The target is large ribosomal subunit protein bL9, from Pseudomonadota.

Target sequence: MQVILLENIHGLGQMGEEVAVKSGFGRNYLIPEGKALYATKDAKAKFEAQRAELEAKLAEARKEAEDFAKKFEEVSITLVRQSSETGQLFGSVKPQNIVDALAAKSIEIKRQNVQIGEPIKLVGEYEIKIVLHSDVTTSVKLNVERQSTVAIEA

Starting binder: SRPERELRELLREMYRSDPEFALLLAIYEIREMAKSPELAERRIREVREAKGDEERFVSTYTRIILEAMQ

Every structure and every verdict on binding here came from prediction rather than measurement.

## Positions 10 and 32

We began with L to Y at position 10 and E to H at position 32, and predicted affinity fell. The binder's L10 had rested against target E53, L54 and K57, while its E32 touched target M15 and formed a salt bridge with R51. The variant could not be placed reliably, and either edit may have been responsible. The starting design remained the incumbent.

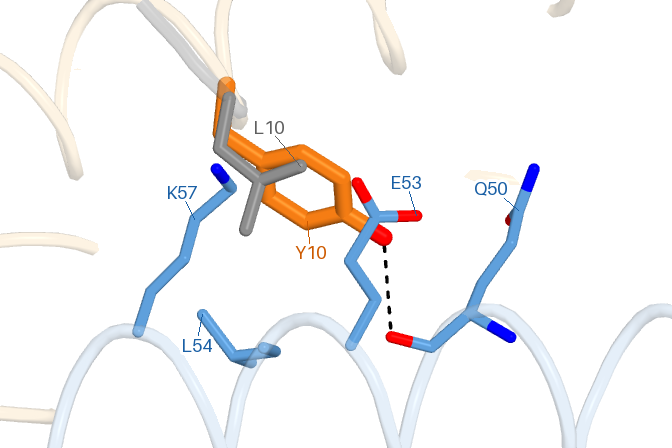
L to Y at position 10, with the old side chain gray, the new one orange, and target Q50, E53, L54 and K57 blue. The close-ups each come from a single predicted structure, whose polar contacts are dashed; the text goes by what most predictions agree on, which may be fewer bonds.

## Position 61

Y to L at position 61 left predicted affinity about level. The tyrosine, in the binder's fourth helix, had only grazed target L54, and leucine made no lasting contact. Elsewhere, new contacts with target I4 and L37 may have offset losses that included a salt bridge to R51. The edit was not kept.

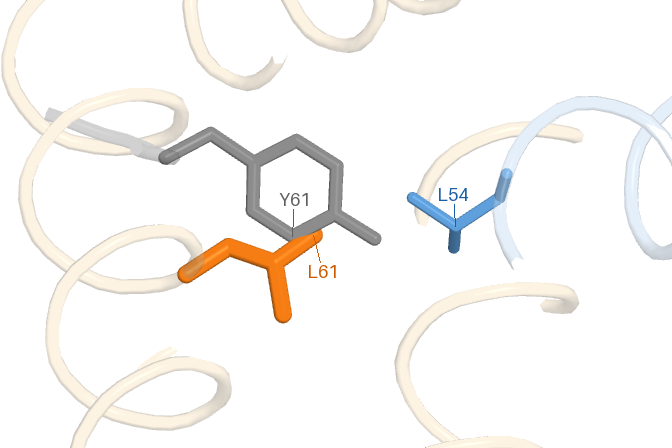
Y to L at position 61, beside target L54.

## Position 20

With E to D at position 20, the design was expected to be a stronger binder. Glutamate, in the second helix, had lacked a steady partner, whereas aspartate lay against target L6 and L37. Binder F21 also gained target L37, and binder L24 reached target I4, although Y28 on the binder lost some packing. The same charge on a shorter side chain perhaps let this helix settle better. This variant became the incumbent.

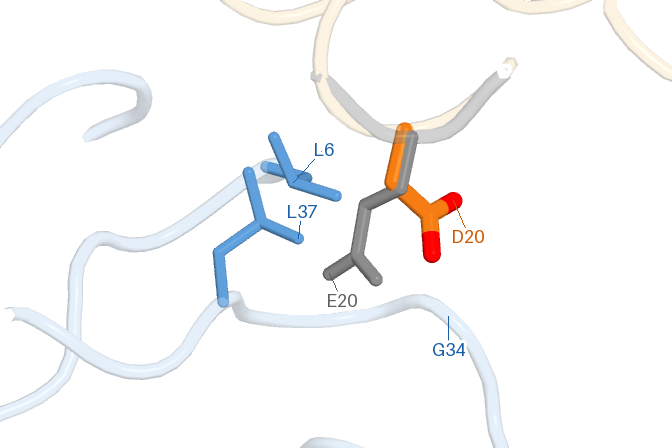
E to D at position 20 near target L6, G34 and L37, with the old binder laid onto the new pose.

## Position 18

Next came D to W at position 18, and predicted affinity fell sharply. This loop aspartate had formed a salt bridge with target K46. No dependable pose emerged with tryptophan, which is bulky and uncharged, so lost charge pairing and crowding were both plausible causes. The incumbent stayed.

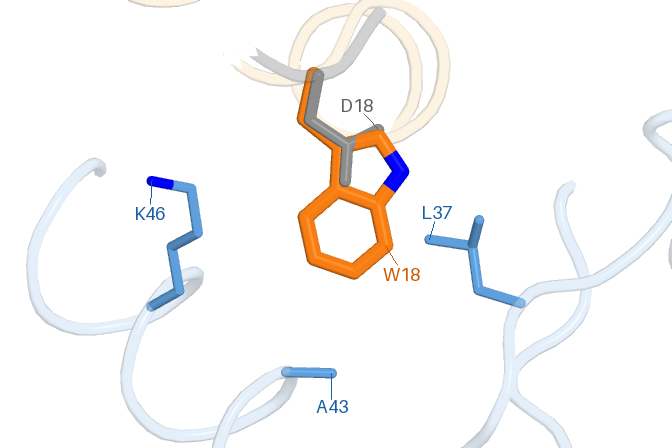
D to W at position 18, with target L37, A43 and K46.

## Positions 10 and 31

Combining L to R at position 10 with R to V at position 31 gave what was expected to be a much weaker binder. In the incumbent, L10 lay along target E53, L54 and K57, and R31 donated a hydrogen bond to the backbone of target M15. Valine's side chain cannot make that bond, but with paired edits and no trustworthy pose, the cause stayed open. Both were dropped.

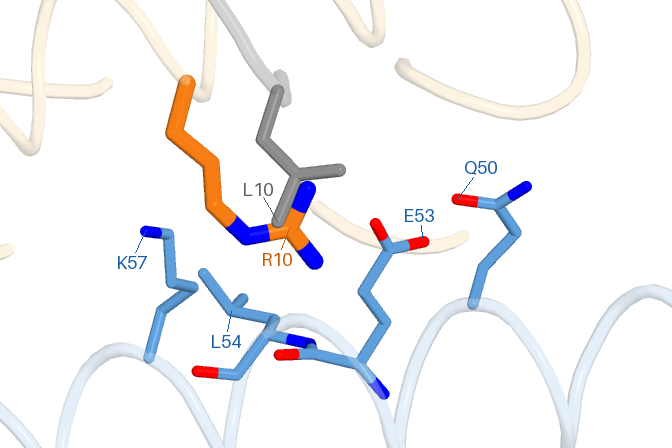
L to R at position 10, with target Q50, E53, L54 and K57.

## Position 61 again

Y to D at position 61 sent predicted affinity steeply down, and the incumbent stood. The variant's placement was uncertain, and tyrosine's faint contact with target L54 hardly explained the fall. Since leucine had been tolerated earlier, the binder may need a hydrophobic residue here to support its own fold.

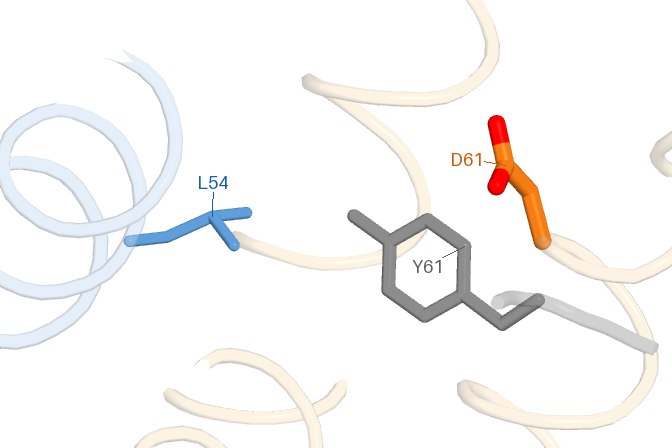
Y to D at position 61 beside target L54, with the variant laid onto the earlier pose.

## Positions 3 and 17

After P to F at position 3 and S to T at position 17, predicted affinity rose. Proline had touched target A61, and the broader phenylalanine reached K57 too. Threonine brushed target K46 and Q50, where serine had held no steady contact. Binder Y28 traded target G16 for R51, while binder R2 lost its salt bridge. Added packing may have helped, though neither edit was tested alone. Both were carried forward.

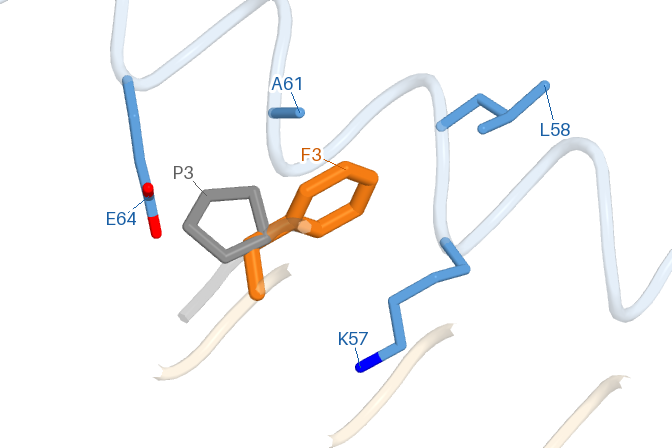
P to F at position 3, with target K57, L58, A61 and E64.

## Positions 29 and 48

E to K at position 29, together with R to W at position 48, lowered predicted affinity. Lysine turned a like-charge encounter with target E55 into a salt bridge, and tryptophan touched target L6 as well as E7, arginine's old partner. However, binder E32 now sat near target E55, while binder L24 and I27 lost target L37 and L6, respectively. Those costs may have outweighed the gains, and neither edit was kept.

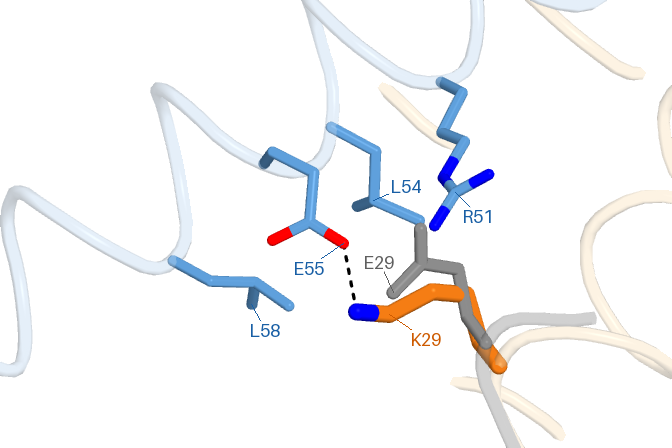
E to K at position 29, with target R51, L54, E55 and L58.

## Positions 21 and 22

The variant with F to V at position 21 and A to V at position 22 was expected to be a stronger binder, and it became the incumbent. Binder V21 retained target A43, K46 and F47 but gave up L37, while binder V22 gained a glancing contact with target Q50. Such modest changes did not clearly explain the gain or single out either edit.

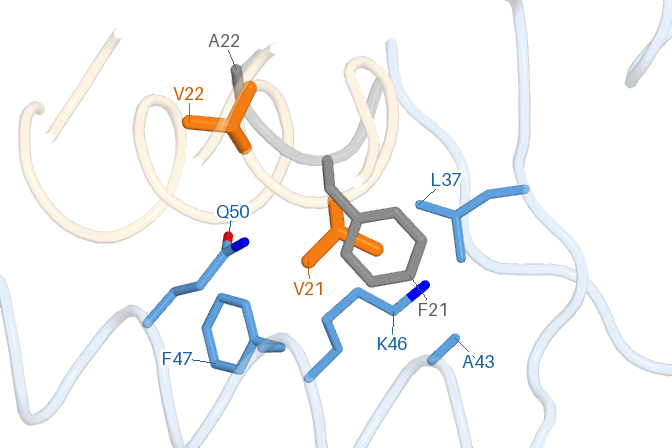
F to V at position 21 and A to V at position 22, with target L37, A43, K46, F47 and Q50.

## Position 51

K to F at position 51 brought a large fall in predicted affinity and was discarded. This loop lysine had only skimmed target L6 and G34, and the variant had no reliable pose. The contacts offered little explanation, although the loop may prefer a flexible, charged side chain.

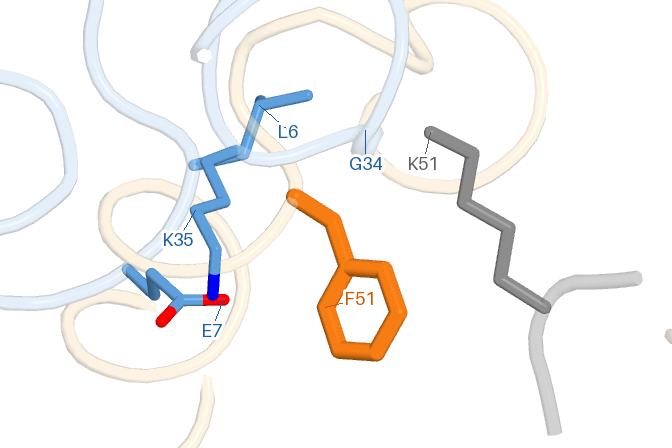
K to F at position 51 near target L6, E7, G34 and K35, with the variant laid onto the earlier pose.

## Positions 31 and 51

With R to Y at position 31 and K to M at position 51, the design was expected to be a far weaker binder. Arginine had leaned on target M15 and hydrogen-bonded to its backbone. Neither new residue held a contact, the pose shifted, and binder L10 lost target K57. The missing hydrogen bond may have mattered, but so may the missing lysine. The incumbent remained.

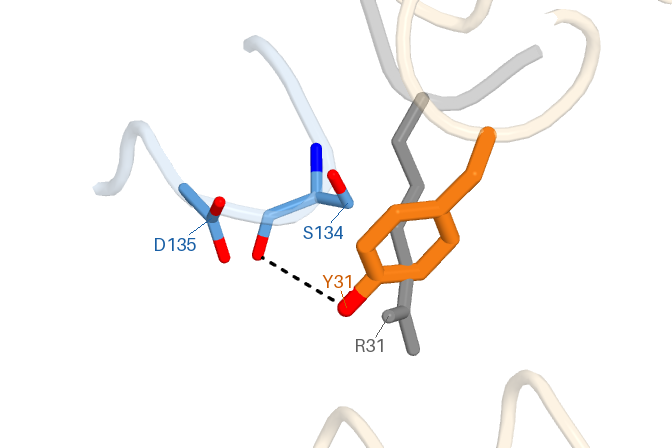
R to Y at position 31 with target S134 and D135, the old binder laid onto the new pose.

## Positions 6 and 51

E to K at position 6 came with K to L at position 51, and predicted affinity fell a long way. Binder E6 had paired with target K57 despite lying near E60; the new lysine paired with target E64 instead. Binder L51 found no steady partner, and packing was lost at target K57, Q50 and E55. The charge reversal could not be judged apart from the loop edit, and neither went forward.

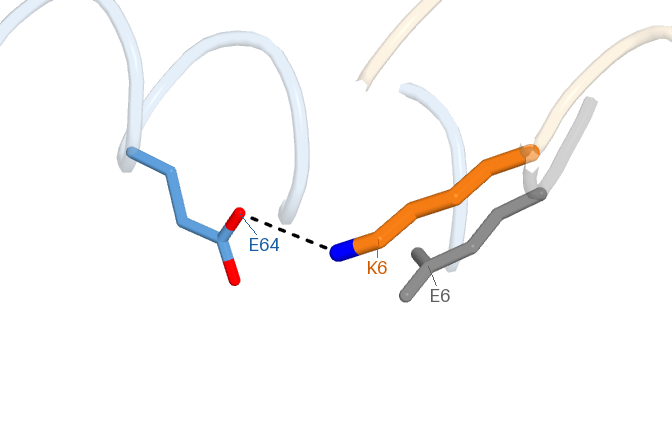
E to K at position 6 with target E64, the old binder laid onto the new pose.

## Position 65

I to V at position 65 made no appreciable difference to predicted affinity. Isoleucine had lightly touched target L54 and L58, and the smaller valine reached only L58. Binder L10 also lost target K57. The extra carbon apparently mattered little, and the incumbent kept isoleucine.

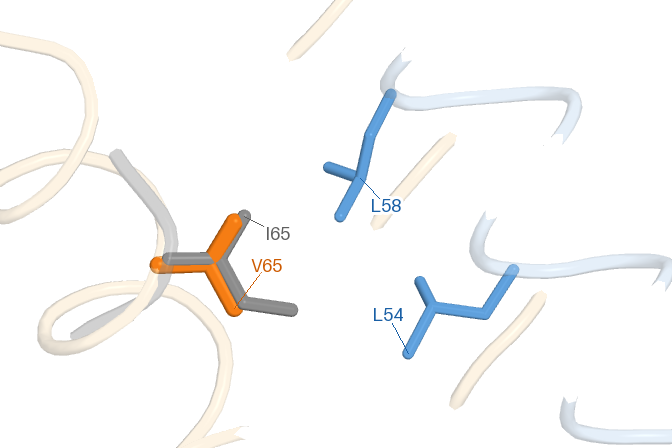
I to V at position 65, beside target L54 and L58.

## Positions 20 and 51

D to F at position 20 plus K to Y at position 51 was expected to give a weaker binder. Phenylalanine touched target L6 and L37, as aspartate had, while tyrosine made no lasting contact. Binder Y61 gained packing on target L54, but binder L23 and I27 lost target L6, and binder R48 lost target E7. Either ring could have disturbed that patch, and both were left behind.

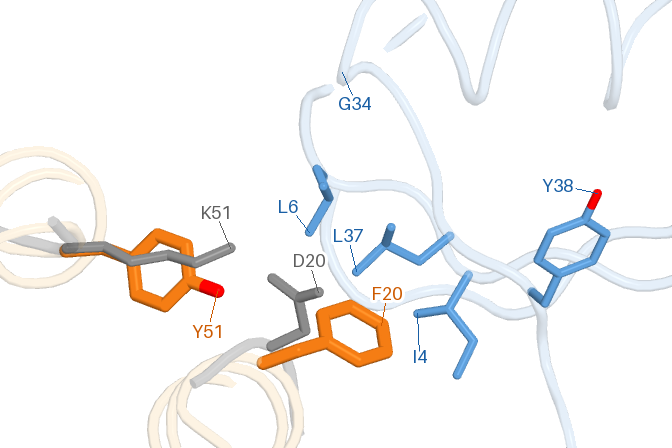
D to F at position 20 and K to Y at position 51, with target I4, L6, G34, L37 and Y38.

## Position 21

After V to I at position 21, predicted affinity held steady. Isoleucine added target L37 to valine's contacts with A43, K46 and F47. Phenylalanine had also reached L37, so touching it from here seemed to offer little. Valine stayed.

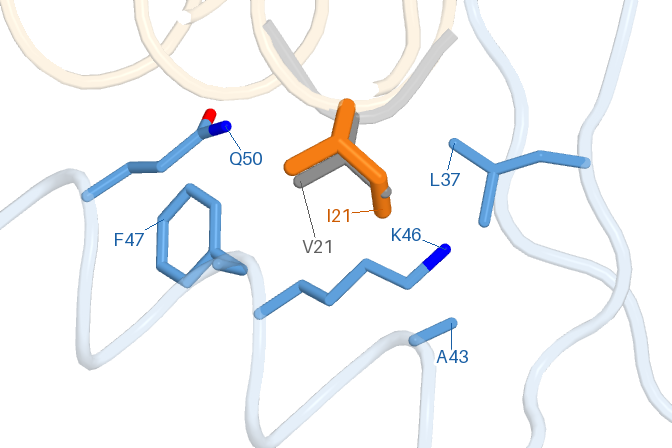
V to I at position 21, with target L37, A43, K46, F47 and Q50.

## Position 17

The variant with T to D at position 17 was expected to bind about as well as the incumbent. Threonine's light contacts gave way to packing and a salt bridge with target K46. That lysine already paired with binder D18, which may be why another acid added little. Threonine was retained.

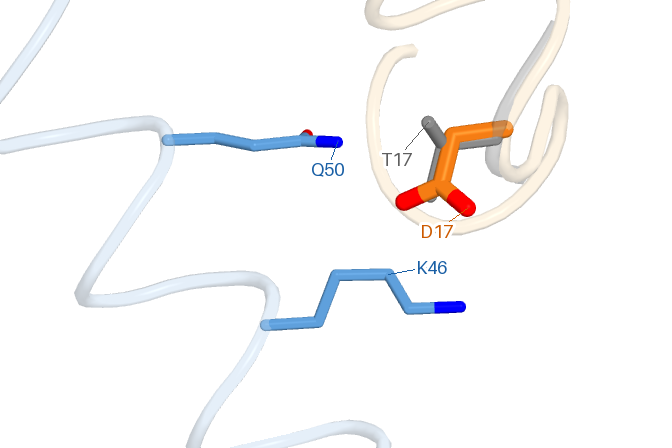
T to D at position 17, beside target K46 and Q50.

## Positions 49 and 69

E to K at position 49 and M to Q at position 69 left predicted affinity essentially unchanged. Neither residue at position 49 engaged the target steadily. Glutamine, like methionine, rested on target H133 and kept a backbone-to-backbone hydrogen bond with S134, which requires no particular side chain. The incumbent stood.

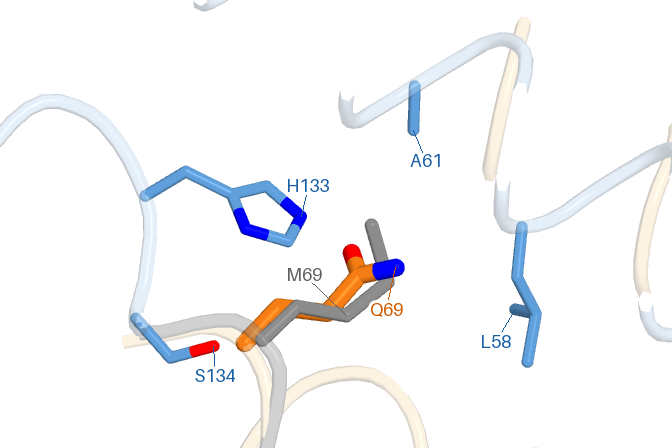
M to Q at position 69, with target L58, A61, H133 and S134.

## Position 14

With M to F at position 14, predicted affinity was much the same. Both side chains met target Q50, but the ring exchanged L54 for E53, and binder L10 lost target K57. The added bulk seemed to rearrange packing without improving it, and methionine stayed.

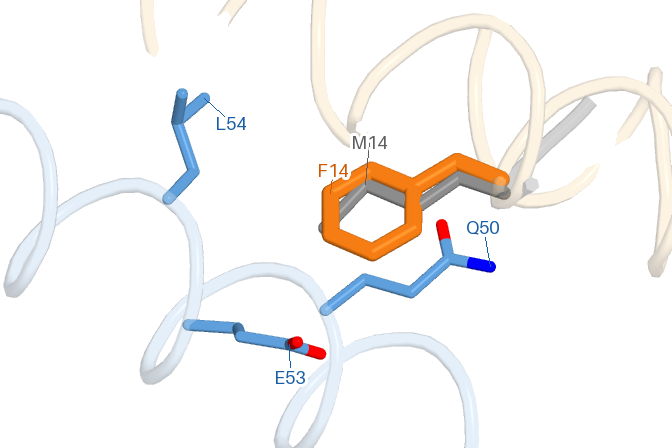
M to F at position 14, with target Q50, E53 and L54.

## What the predictions favored

The best design in this ranked series carried P to F at position 3, S to T at position 17, E to D at position 20, F to V at position 21 and A to V at position 22. It was expected to be a much stronger binder than the start, and its interface was modelled with confidence.

Final binder: SRFERELRELLREMYRTDPDVVLLLAIYEIREMAKSPELAERRIREVREAKGDEERFVSTYTRIILEAMQ

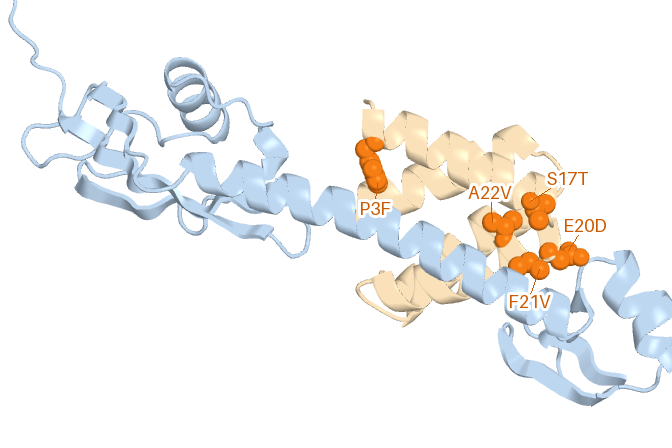
The whole final complex, with the target pale blue, the binder pale orange and side chains that differ from the start as orange spheres.

The predictions favored an interface carried mainly by the binder's first two helices. Hydrophobic F3, L10 and M14 followed the target helix from Q50 to A61. Binder V21, L24, L25 and Y28 gathered around target F47, while binder L23, L24 and I27 covered target L6. Among polar residues, the preference was for a short acid at position 20, an acid at 18 facing target K46, and probably arginine at 31 for the backbone of target M15.

The predictions also favored keeping lysine at binder position 51 and a hydrophobic residue at 61, while positions 14, 65 and 69 tolerated the replacements tried. They argued against tryptophan at 18, aspartate at 61, hydrophobic or aromatic residues at 51 and, from paired edits only, tyrosine or arginine at 10. A new salt bridge was no guarantee of higher predicted affinity, especially when surrounding packing was lost.